The target is the flagellar export chaperone FliS from Acidobacteriota.

Target sequence: MAYTNSYLEHEVLGATRVELVKILYRSAIEAIAHARRHLKNGEIRERSRQISKAWDILAELNRSLDHMQAGELARSLCELYVYLQNRLLEANAAQSDEPLAEAELLLNTLAEAWNQLPDIDCTY

Starting nanobody, numbered sequentially along the chain: QVQLQESGGGLVQAGSSLRLACAATGSTFSILAMGWYRQAPGKQRGMVAIIRANGETLYADSVKGRFTISRDNAKNTVYLQMNSLKPEDTATYYCHALAINVGPSVLNGENYWGQGTQVTVSS

Predicted starting complex, target first:
Amino acid sequence: MAYTNSYLEHEVLGATRVELVKILYRSAIEAIAHARRHLKNGEIRERSRQISKAWDILAELNRSLDHMQAGELARSLCELYVYLQNRLLEANAAQSDEPLAEAELLLNTLAEAWNQLPDIDCTY
Amino acid sequence: QVQLQESGGGLVQAGSSLRLACAATGSTFSILAMGWYRQAPGKQRGMVAIIRANGETLYADSVKGRFTISRDNAKNTVYLQMNSLKPEDTATYYCHALAINVGPSVLNGENYWGQGTQVTVSS
Repeated sequence: MAYTNSYLEHEVLGATRVELVKILYRSAIEAIAHARRHLKNGEIRERSRQISKAWDILAELNRSLDHMQAGELARSLCELYVYLQNRLLEANAAQSDEPLAEAELLLNTLAEAWNQLPDIDCTY
Repeated sequence: QVQLQESGGGLVQAGSSLRLACAATGSTFSILAMGWYRQAPGKQRGMVAIIRANGETLYADSVKGRFTISRDNAKNTVYLQMNSLKPEDTATYYCHALAINVGPSVLNGENYWGQGTQVTVSS
């Protein structure tokens, strides 16, 4: 079914922009957690696949930062997402866990903050 | 609108200790995490230690067991206790904070950096 991109597979949900961002955070965090397990187990191809997935999700988060919405605040998050993308590449090249642990911690921190924004989730 | 002020850097001999402090000012923010990053000449800026508001910490492998990050209950100040310093620890140390803006309808996080404080460890 090559035509389904014109509406989301989630047409019954009516997701808000905030909910989409939360989904992207969860997906990125899960990919990083998988990459950390694959790294520990020496599963290089699967580690690289999960790192690439997380990298792509950060790129999507960066695109969703429409700077017209936030101006200078969007620039701050853009810098963080680009920083984390570089850390993911470093982890893959060096086969190192530390950059993955850093990315996971920072993304979890942001995800928890998104969950604490009451006027976006349900206050209307 | 968070401002970060670092202090405590200096020149010390190998094996010595230093304590860095970073105070976050600029009210009406929730500070989600604070941390320290460092950059030596010719190298990329790298994470040293992070502490979340809930007390969870993360350390770079190169500093585990020697450095301790902590928060002051007097608010918005983070410390880095650096023990058993080595020449390799020589760098500019930058304070980092991740915070929420009070006007929550736009974005959930902001990324702030200090100006840096120099730590030099001589052999």

All structures and effects described here are computed predictions, assessed where the two proteins meet, and none has been measured.

## Position 33

The first variant swaps A to L at position 33, in the binder's CDR1, and is predicted to bind far more tightly. The alanine only grazes target T109, whereas the leucine packs against target L106. Binder I50 loses its contact with L106, and binder L98 its contact with target T109. The longer nonpolar side chain probably fills space over L106 that alanine leaves open. This variant becomes the parent, the design on which further swaps are made.

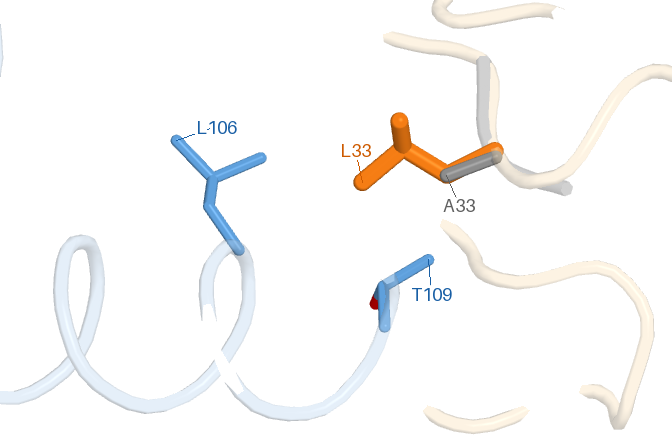
A to L at binder position 33 beside L106 and T109, with the old side chain gray, the new one orange and target residues blue. Dashes in these pictures mark polar contacts in a single prediction; the discussion ignores those that don't recur across predictions.

## Positions 56 and 111

Swapping E to Y at position 56 (CDR2) and N to G at position 111 (CDR3) ranks far worse. In the parent, binder E56 lies against target L105, and binder N111 hydrogen-bonds with target S76. The variant has no reliably predicted binding arrangement. The added ring or the loss of the asparagine could be responsible, and neither swap is kept.

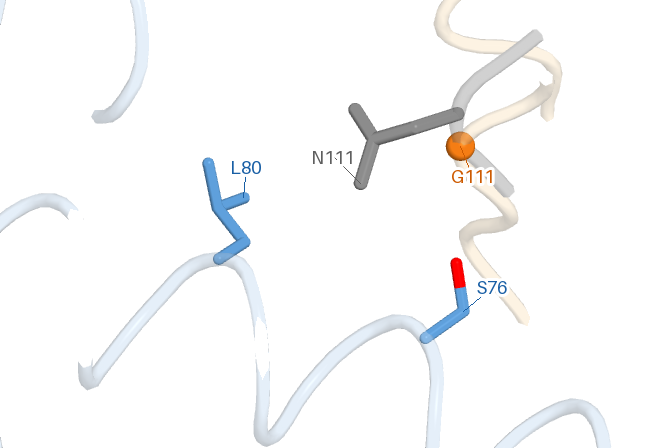
N to G at binder position 111, with target S76 and L80.

## Positions 56 and 98

E to W at position 56, together with L to F at position 98 in CDR3, is computed to be strongly unfavorable. The parent's E56 and L98 rest on target L105 and L110, respectively, but the variant cannot be placed with confidence. Both swaps add rigid rings, which may crowd the helical surface, though their effects cannot be separated. The parent stays.

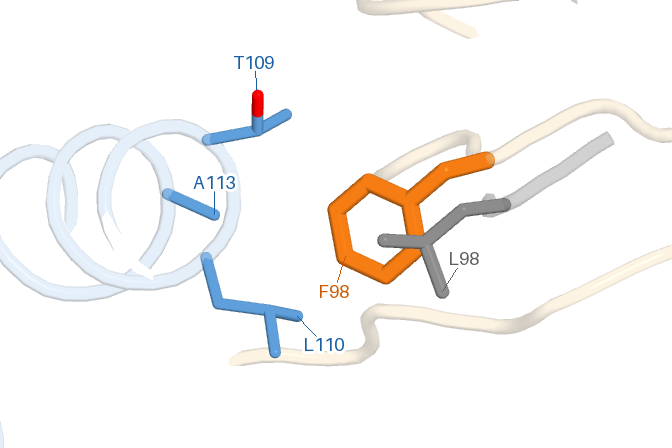
L to F at binder position 98, with target T109, L110 and A113.

## Position 33 again

With L to Y at position 33, the nanobody is expected to be a much weaker binder. The leucine packs on target L106, while the tyrosine leaves the whole complex uncertain. Alanine seems too short for this site and tyrosine too bulky or polar, which points to a medium-sized nonpolar side chain. L33 is retained.

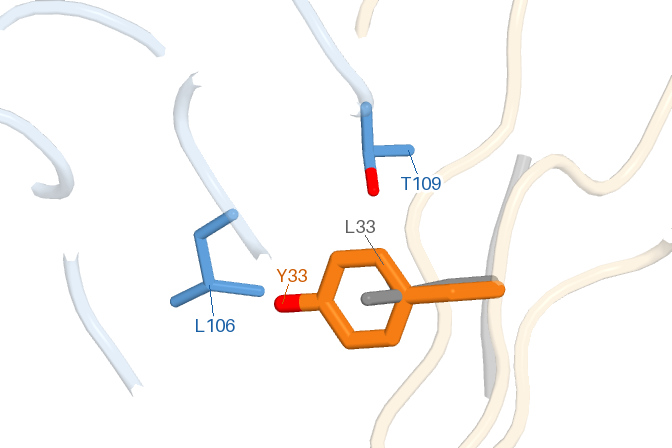
L to Y at binder position 33, with target L106 and T109.

## Positions 50 and 107

This variant combines I to S at position 50 (CDR2) with L to D at position 107 (CDR3) and is predicted to be highly deleterious. In the parent, I50 covers target L105, and L107 sits against target A113 and W114. No dependable model of the variant's complex emerges. Each swap puts a polar group where a hydrophobic one meets nonpolar surface, so either could explain the loss. Both are dropped.

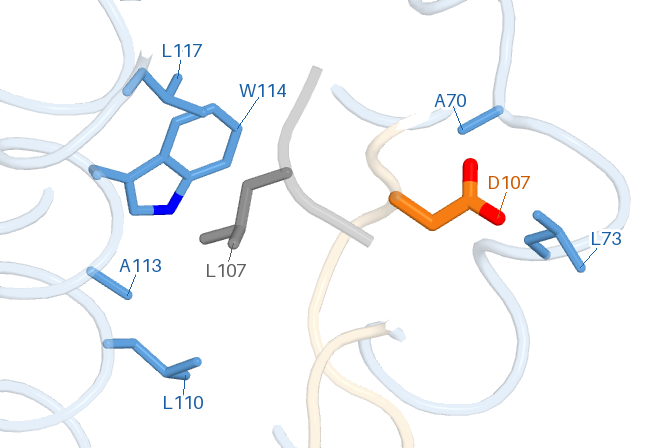
L to D at binder position 107, laid onto the parent's pose, with target residues including L73, A113, W114 and L117.

## Position 109

G to I at position 109, in CDR3, is computed to be favorable. The glycine makes only glancing contact with target L73, S76 and L77. Isoleucine packs against target L73 and L110, and a backbone hydrogen bond now links this position to target S76, while binder N111 loses its equivalent bond. Binder L107 also gains contact with target L117. Burying a branched side chain among leucines is the likely benefit, and I109 is carried forward.

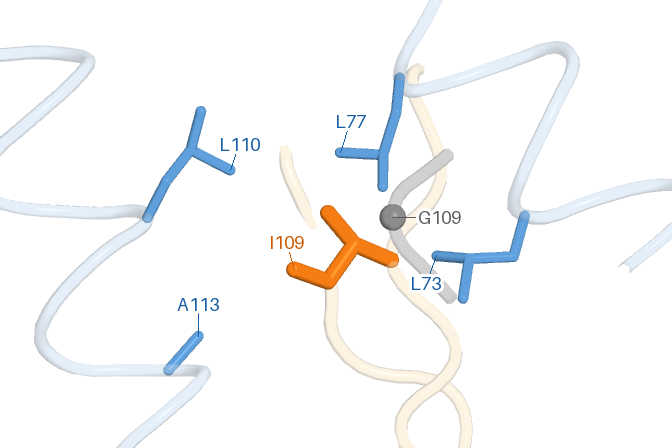
G to I at binder position 109, with target L73, L77, L110 and A113.

## Position 110

The swap of E to A at position 110, in CDR3, is predicted to be neutral. Binder E110 sits near target E72, another negative charge, and alanine replaces that pairing with a packing contact on E72. Removing repulsion might seem helpful, but solvent may already screen these charges. The parent keeps E110.

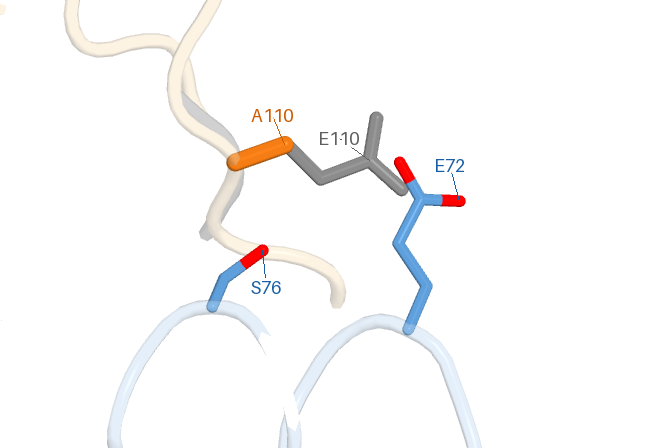
E to A at binder position 110, with target E72 and S76.

## Positions 57 and 58

Two CDR2 swaps, T to I at position 57 and L to A at position 58, together rank better. T57 has no consistent contact with the target, and I57 only brushes target L105. Binder L58 packs on target A101 and E102, while the alanine keeps just A101.

New contacts appear elsewhere: binder L32 with target E112, binder I50 with target E102, and binder R52 with target N108. A smaller residue at 58 may let its neighbors settle closer, but neither swap is tested alone. Both enter the parent.

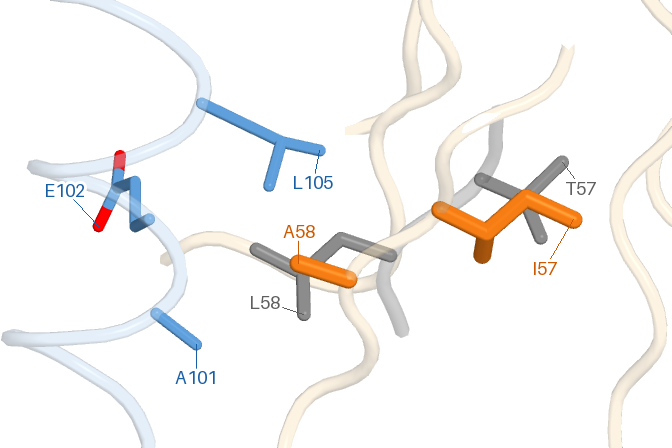
T to I at binder position 57 and L to A at 58, with target A101, E102 and L105.

## Position 98

L to I at position 98 ranks about level with the parent. Both side chains pack on target T109, and binder I50 regains contact with target L106. The two isomers have similar size and hydrophobicity, and the site appears to accept either shape. L98 stays.

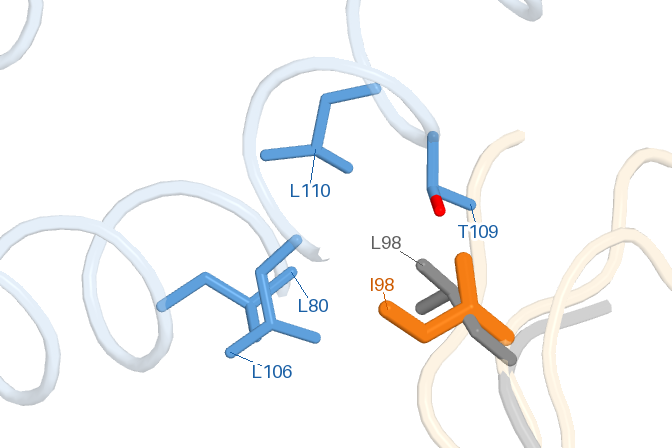
L to I at binder position 98, with target L80, L106, T109 and L110.

## Position 109 again

A variant with I to A at position 109 is predicted to bind more weakly. Isoleucine touches target L73, L110 and A113 and has the backbone hydrogen bond to target S76. Alanine gives these up and packs on target L77. Binder A58 picks up target L105, while binder L32 loses target E112. Like glycine, alanine seems too small to fill this hydrophobic patch, so I109 remains.

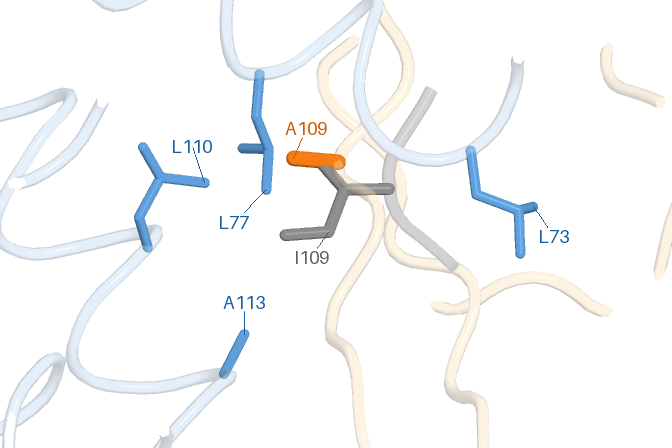
I to A at binder position 109, with target L73, L77, L110 and A113.

## Position 106

Changing V to P at position 106, in CDR3, is computed to be unfavorable. The valine just skims target L117, and the proline makes no lasting contact. The larger losses lie elsewhere: binder V102 leaves target Q116 and L117, and binder L32 leaves target E112. Proline restricts the backbone and may reshape the loop that positions V102. The swap is not kept.

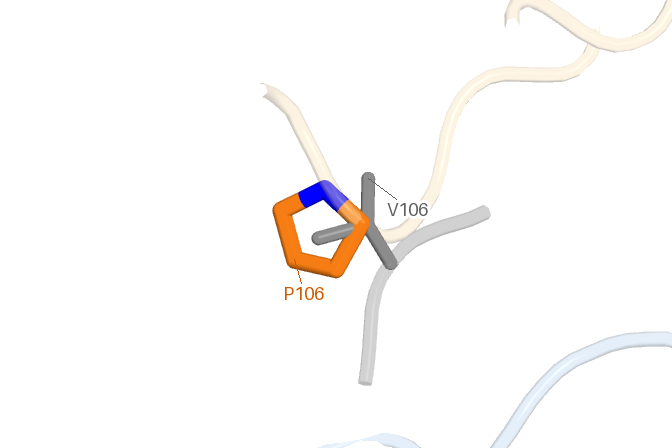
V to P at binder position 106, with no target residue close enough to be drawn.

## Position 28

T to S at position 28, in CDR1, leaves predicted binding essentially unchanged. Neither residue makes steady contact with the target, so removing a methyl group here probably has little to disturb. The parent is unchanged.

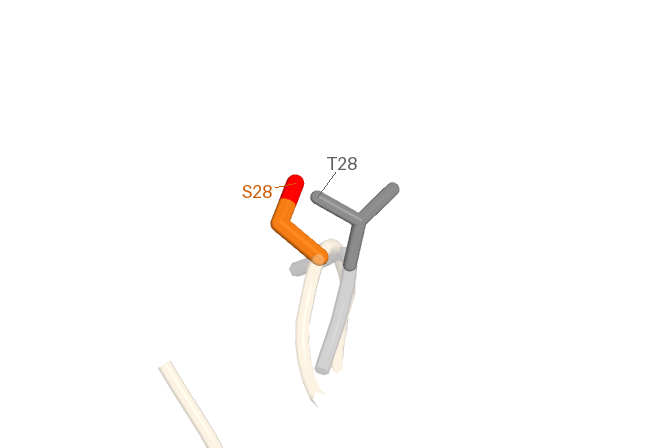
T to S at binder position 28, with no target residue near enough to show.

## Position 111

N to Q at position 111 is predicted to be neutral. In this parent, the asparagine only lightly touches target S76 and L80. The longer glutamine packs on L80, while binder L107 loses contact with target A113. These changes may offset each other, or both may be minor. N111 is retained.

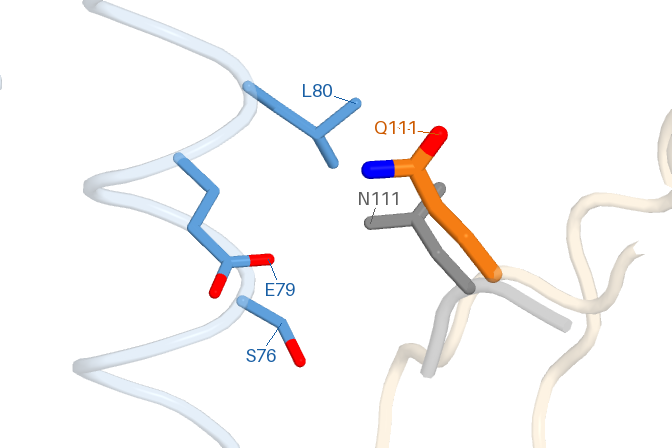
N to Q at binder position 111, with target S76, E79 and L80.

## Position 102

Swapping V to T at position 102, in CDR3, gives what is expected to be a weaker binder. Valine packs on target Q116 and L117, whereas threonine holds no stable contact. Binder I100 also loses target A113, and binder L32 loses target E112. Threonine has nearly the shape of valine, with a hydroxyl replacing a methyl, so nonpolar character is probably what matters here. V102 stays.

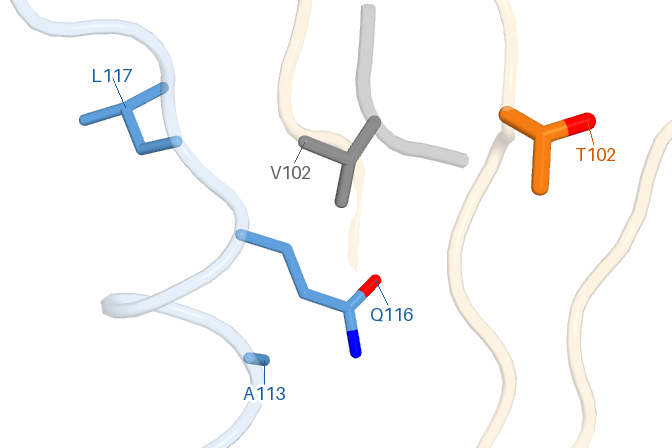
V to T at binder position 102, with target A113, Q116 and L117.

## Position 32

L to P at position 32, in CDR1, is predicted to be beneficial. The leucine packs on target T109 and E112, and the proline only on T109. Binder L33 and L98 also lose contact with T109, and binder L107 with target A113. The contacts do not explain the gain, though proline might hold CDR1 in a suitable shape. This variant becomes the parent.

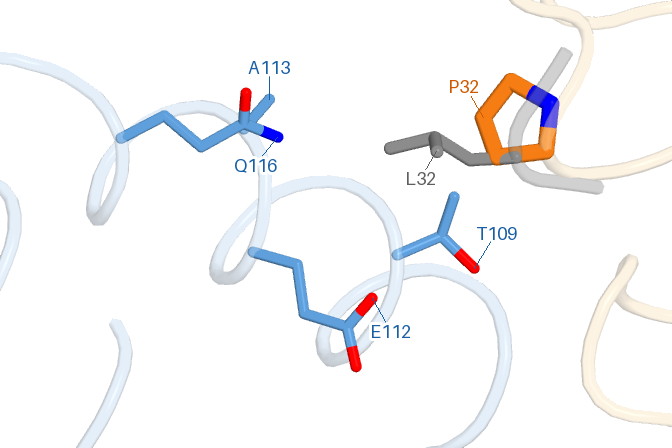
L to P at binder position 32, with target T109, E112, A113 and Q116.

## Position 109 alongside P32

Made in the new parent, I to A at position 109 ranks worse. Isoleucine packs on target L73 and L110 and keeps the backbone hydrogen bond to target S76, while alanine only grazes these residues and L77. Binder L107 trades target L73 and L117 for A113, and binder E56 loses target L105. The result again suggests that this site needs hydrophobic bulk, and I109 is kept.

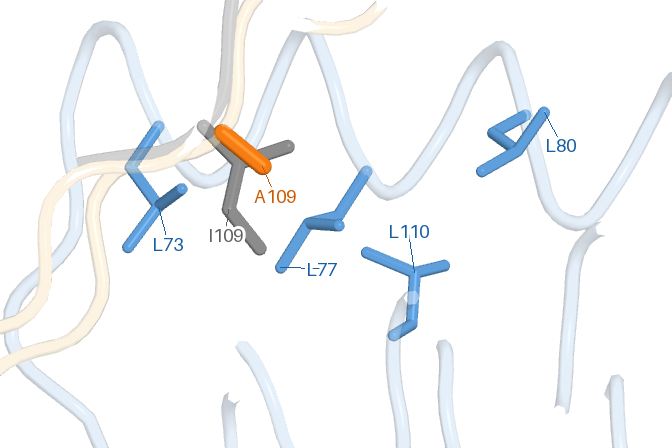
I to A at binder position 109, with target L73, L77, L80 and L110.

## Positions 104 and 110

P to R at position 104 and E to Q at position 110, both in CDR3, together make little difference to the ranking. Proline and arginine alike only brush target L117 and P118. Glutamine removes the negative charge near target E72 but makes only faint contact with E72 and S76. As with alanine at 110, relieving the repulsion brings no evident gain, and neither swap is adopted.

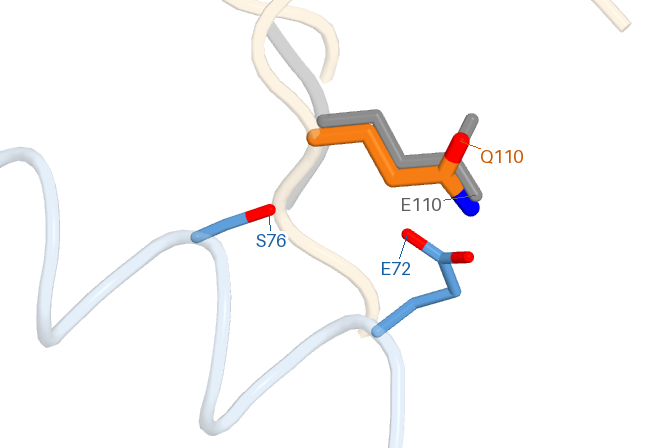
E to Q at binder position 110, with target E72 and S76.

## Position 50

With I to K at position 50, the nanobody is predicted to bind far more weakly. Isoleucine packs on target E102 and L105, and the lysine variant yields no trustworthy complex. A lysine could in principle pair with E102, but burying its charge beside L105 probably costs more than that would repay. This fits the earlier variant containing S50, although that one carries a second swap. I50 stays.

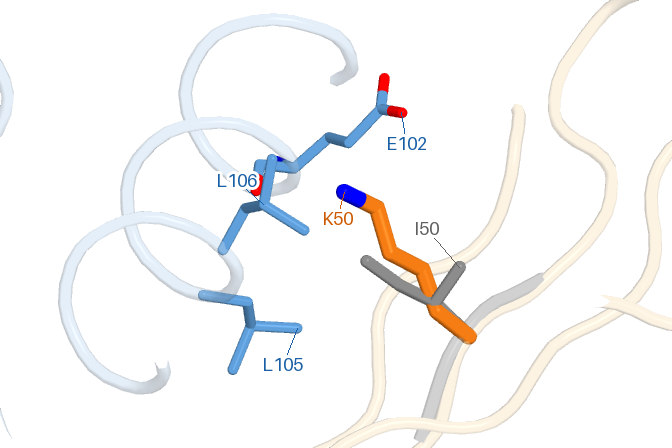
I to K at binder position 50, laid onto the parent's pose, with target E102, L105 and L106.

## What FliS favors in a binder

The best design overall carries L to P at position 32, A to L at 33, T to I at 57, L to A at 58 and G to I at 109. It ranks far better than the starting nanobody, and its interface is predicted with confidence.

Final sequence: QVQLQESGGGLVQAGSSLRLACAATGSTFSIPLMGWYRQAPGKQRGMVAIIRANGEIAYADSVKGRFTISRDNAKNTVYLQMNSLKPEDTATYYCHALAINVGPSVLNIENYWGQGTQVTVSS

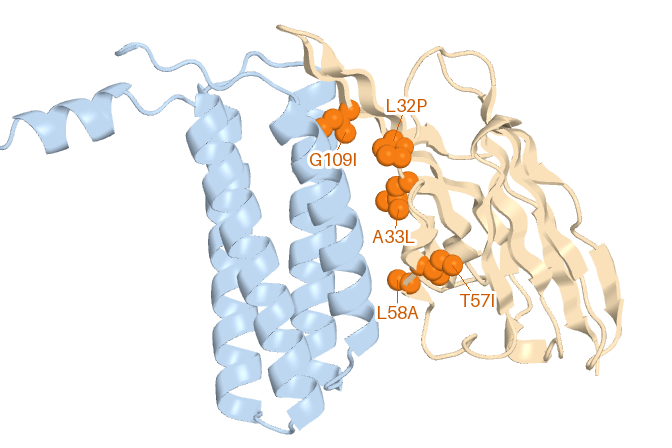
The whole final complex, with the target pale blue, the binder pale orange and the side chains that differ from the start as orange spheres.

The predictions favor medium-sized nonpolar side chains against the target's leucine-rich helical surface. Binder L33 covers target L106, binder I50 covers target L105, and binder I109 fits against target L73 and L110. In CDR3, V102 and L107 extend this packing to target A113, W114, Q116 and L117. Proline is favored over leucine at binder position 32, and I57 and A58 are favored as a pair.

Polar contacts accompany this core, though no swap tests them directly. Binder R52 forms a salt bridge with target E112 and a hydrogen bond with target T109, while binder Y37 and D61 hydrogen-bond to target E102 and S96, respectively. Binder positions 28, 104 and 110 appear tolerant of the swaps tried, as do 98 and 111 when the change is conservative.

The predictions argue against tyrosine or alanine at binder position 33, lysine at 50, threonine at 102, proline at 106, and glycine or alanine at 109. Aromatic rings at 56 or 98, serine at 50, aspartate at 107 and glycine at 111 are also suspect, but each appears only alongside another swap.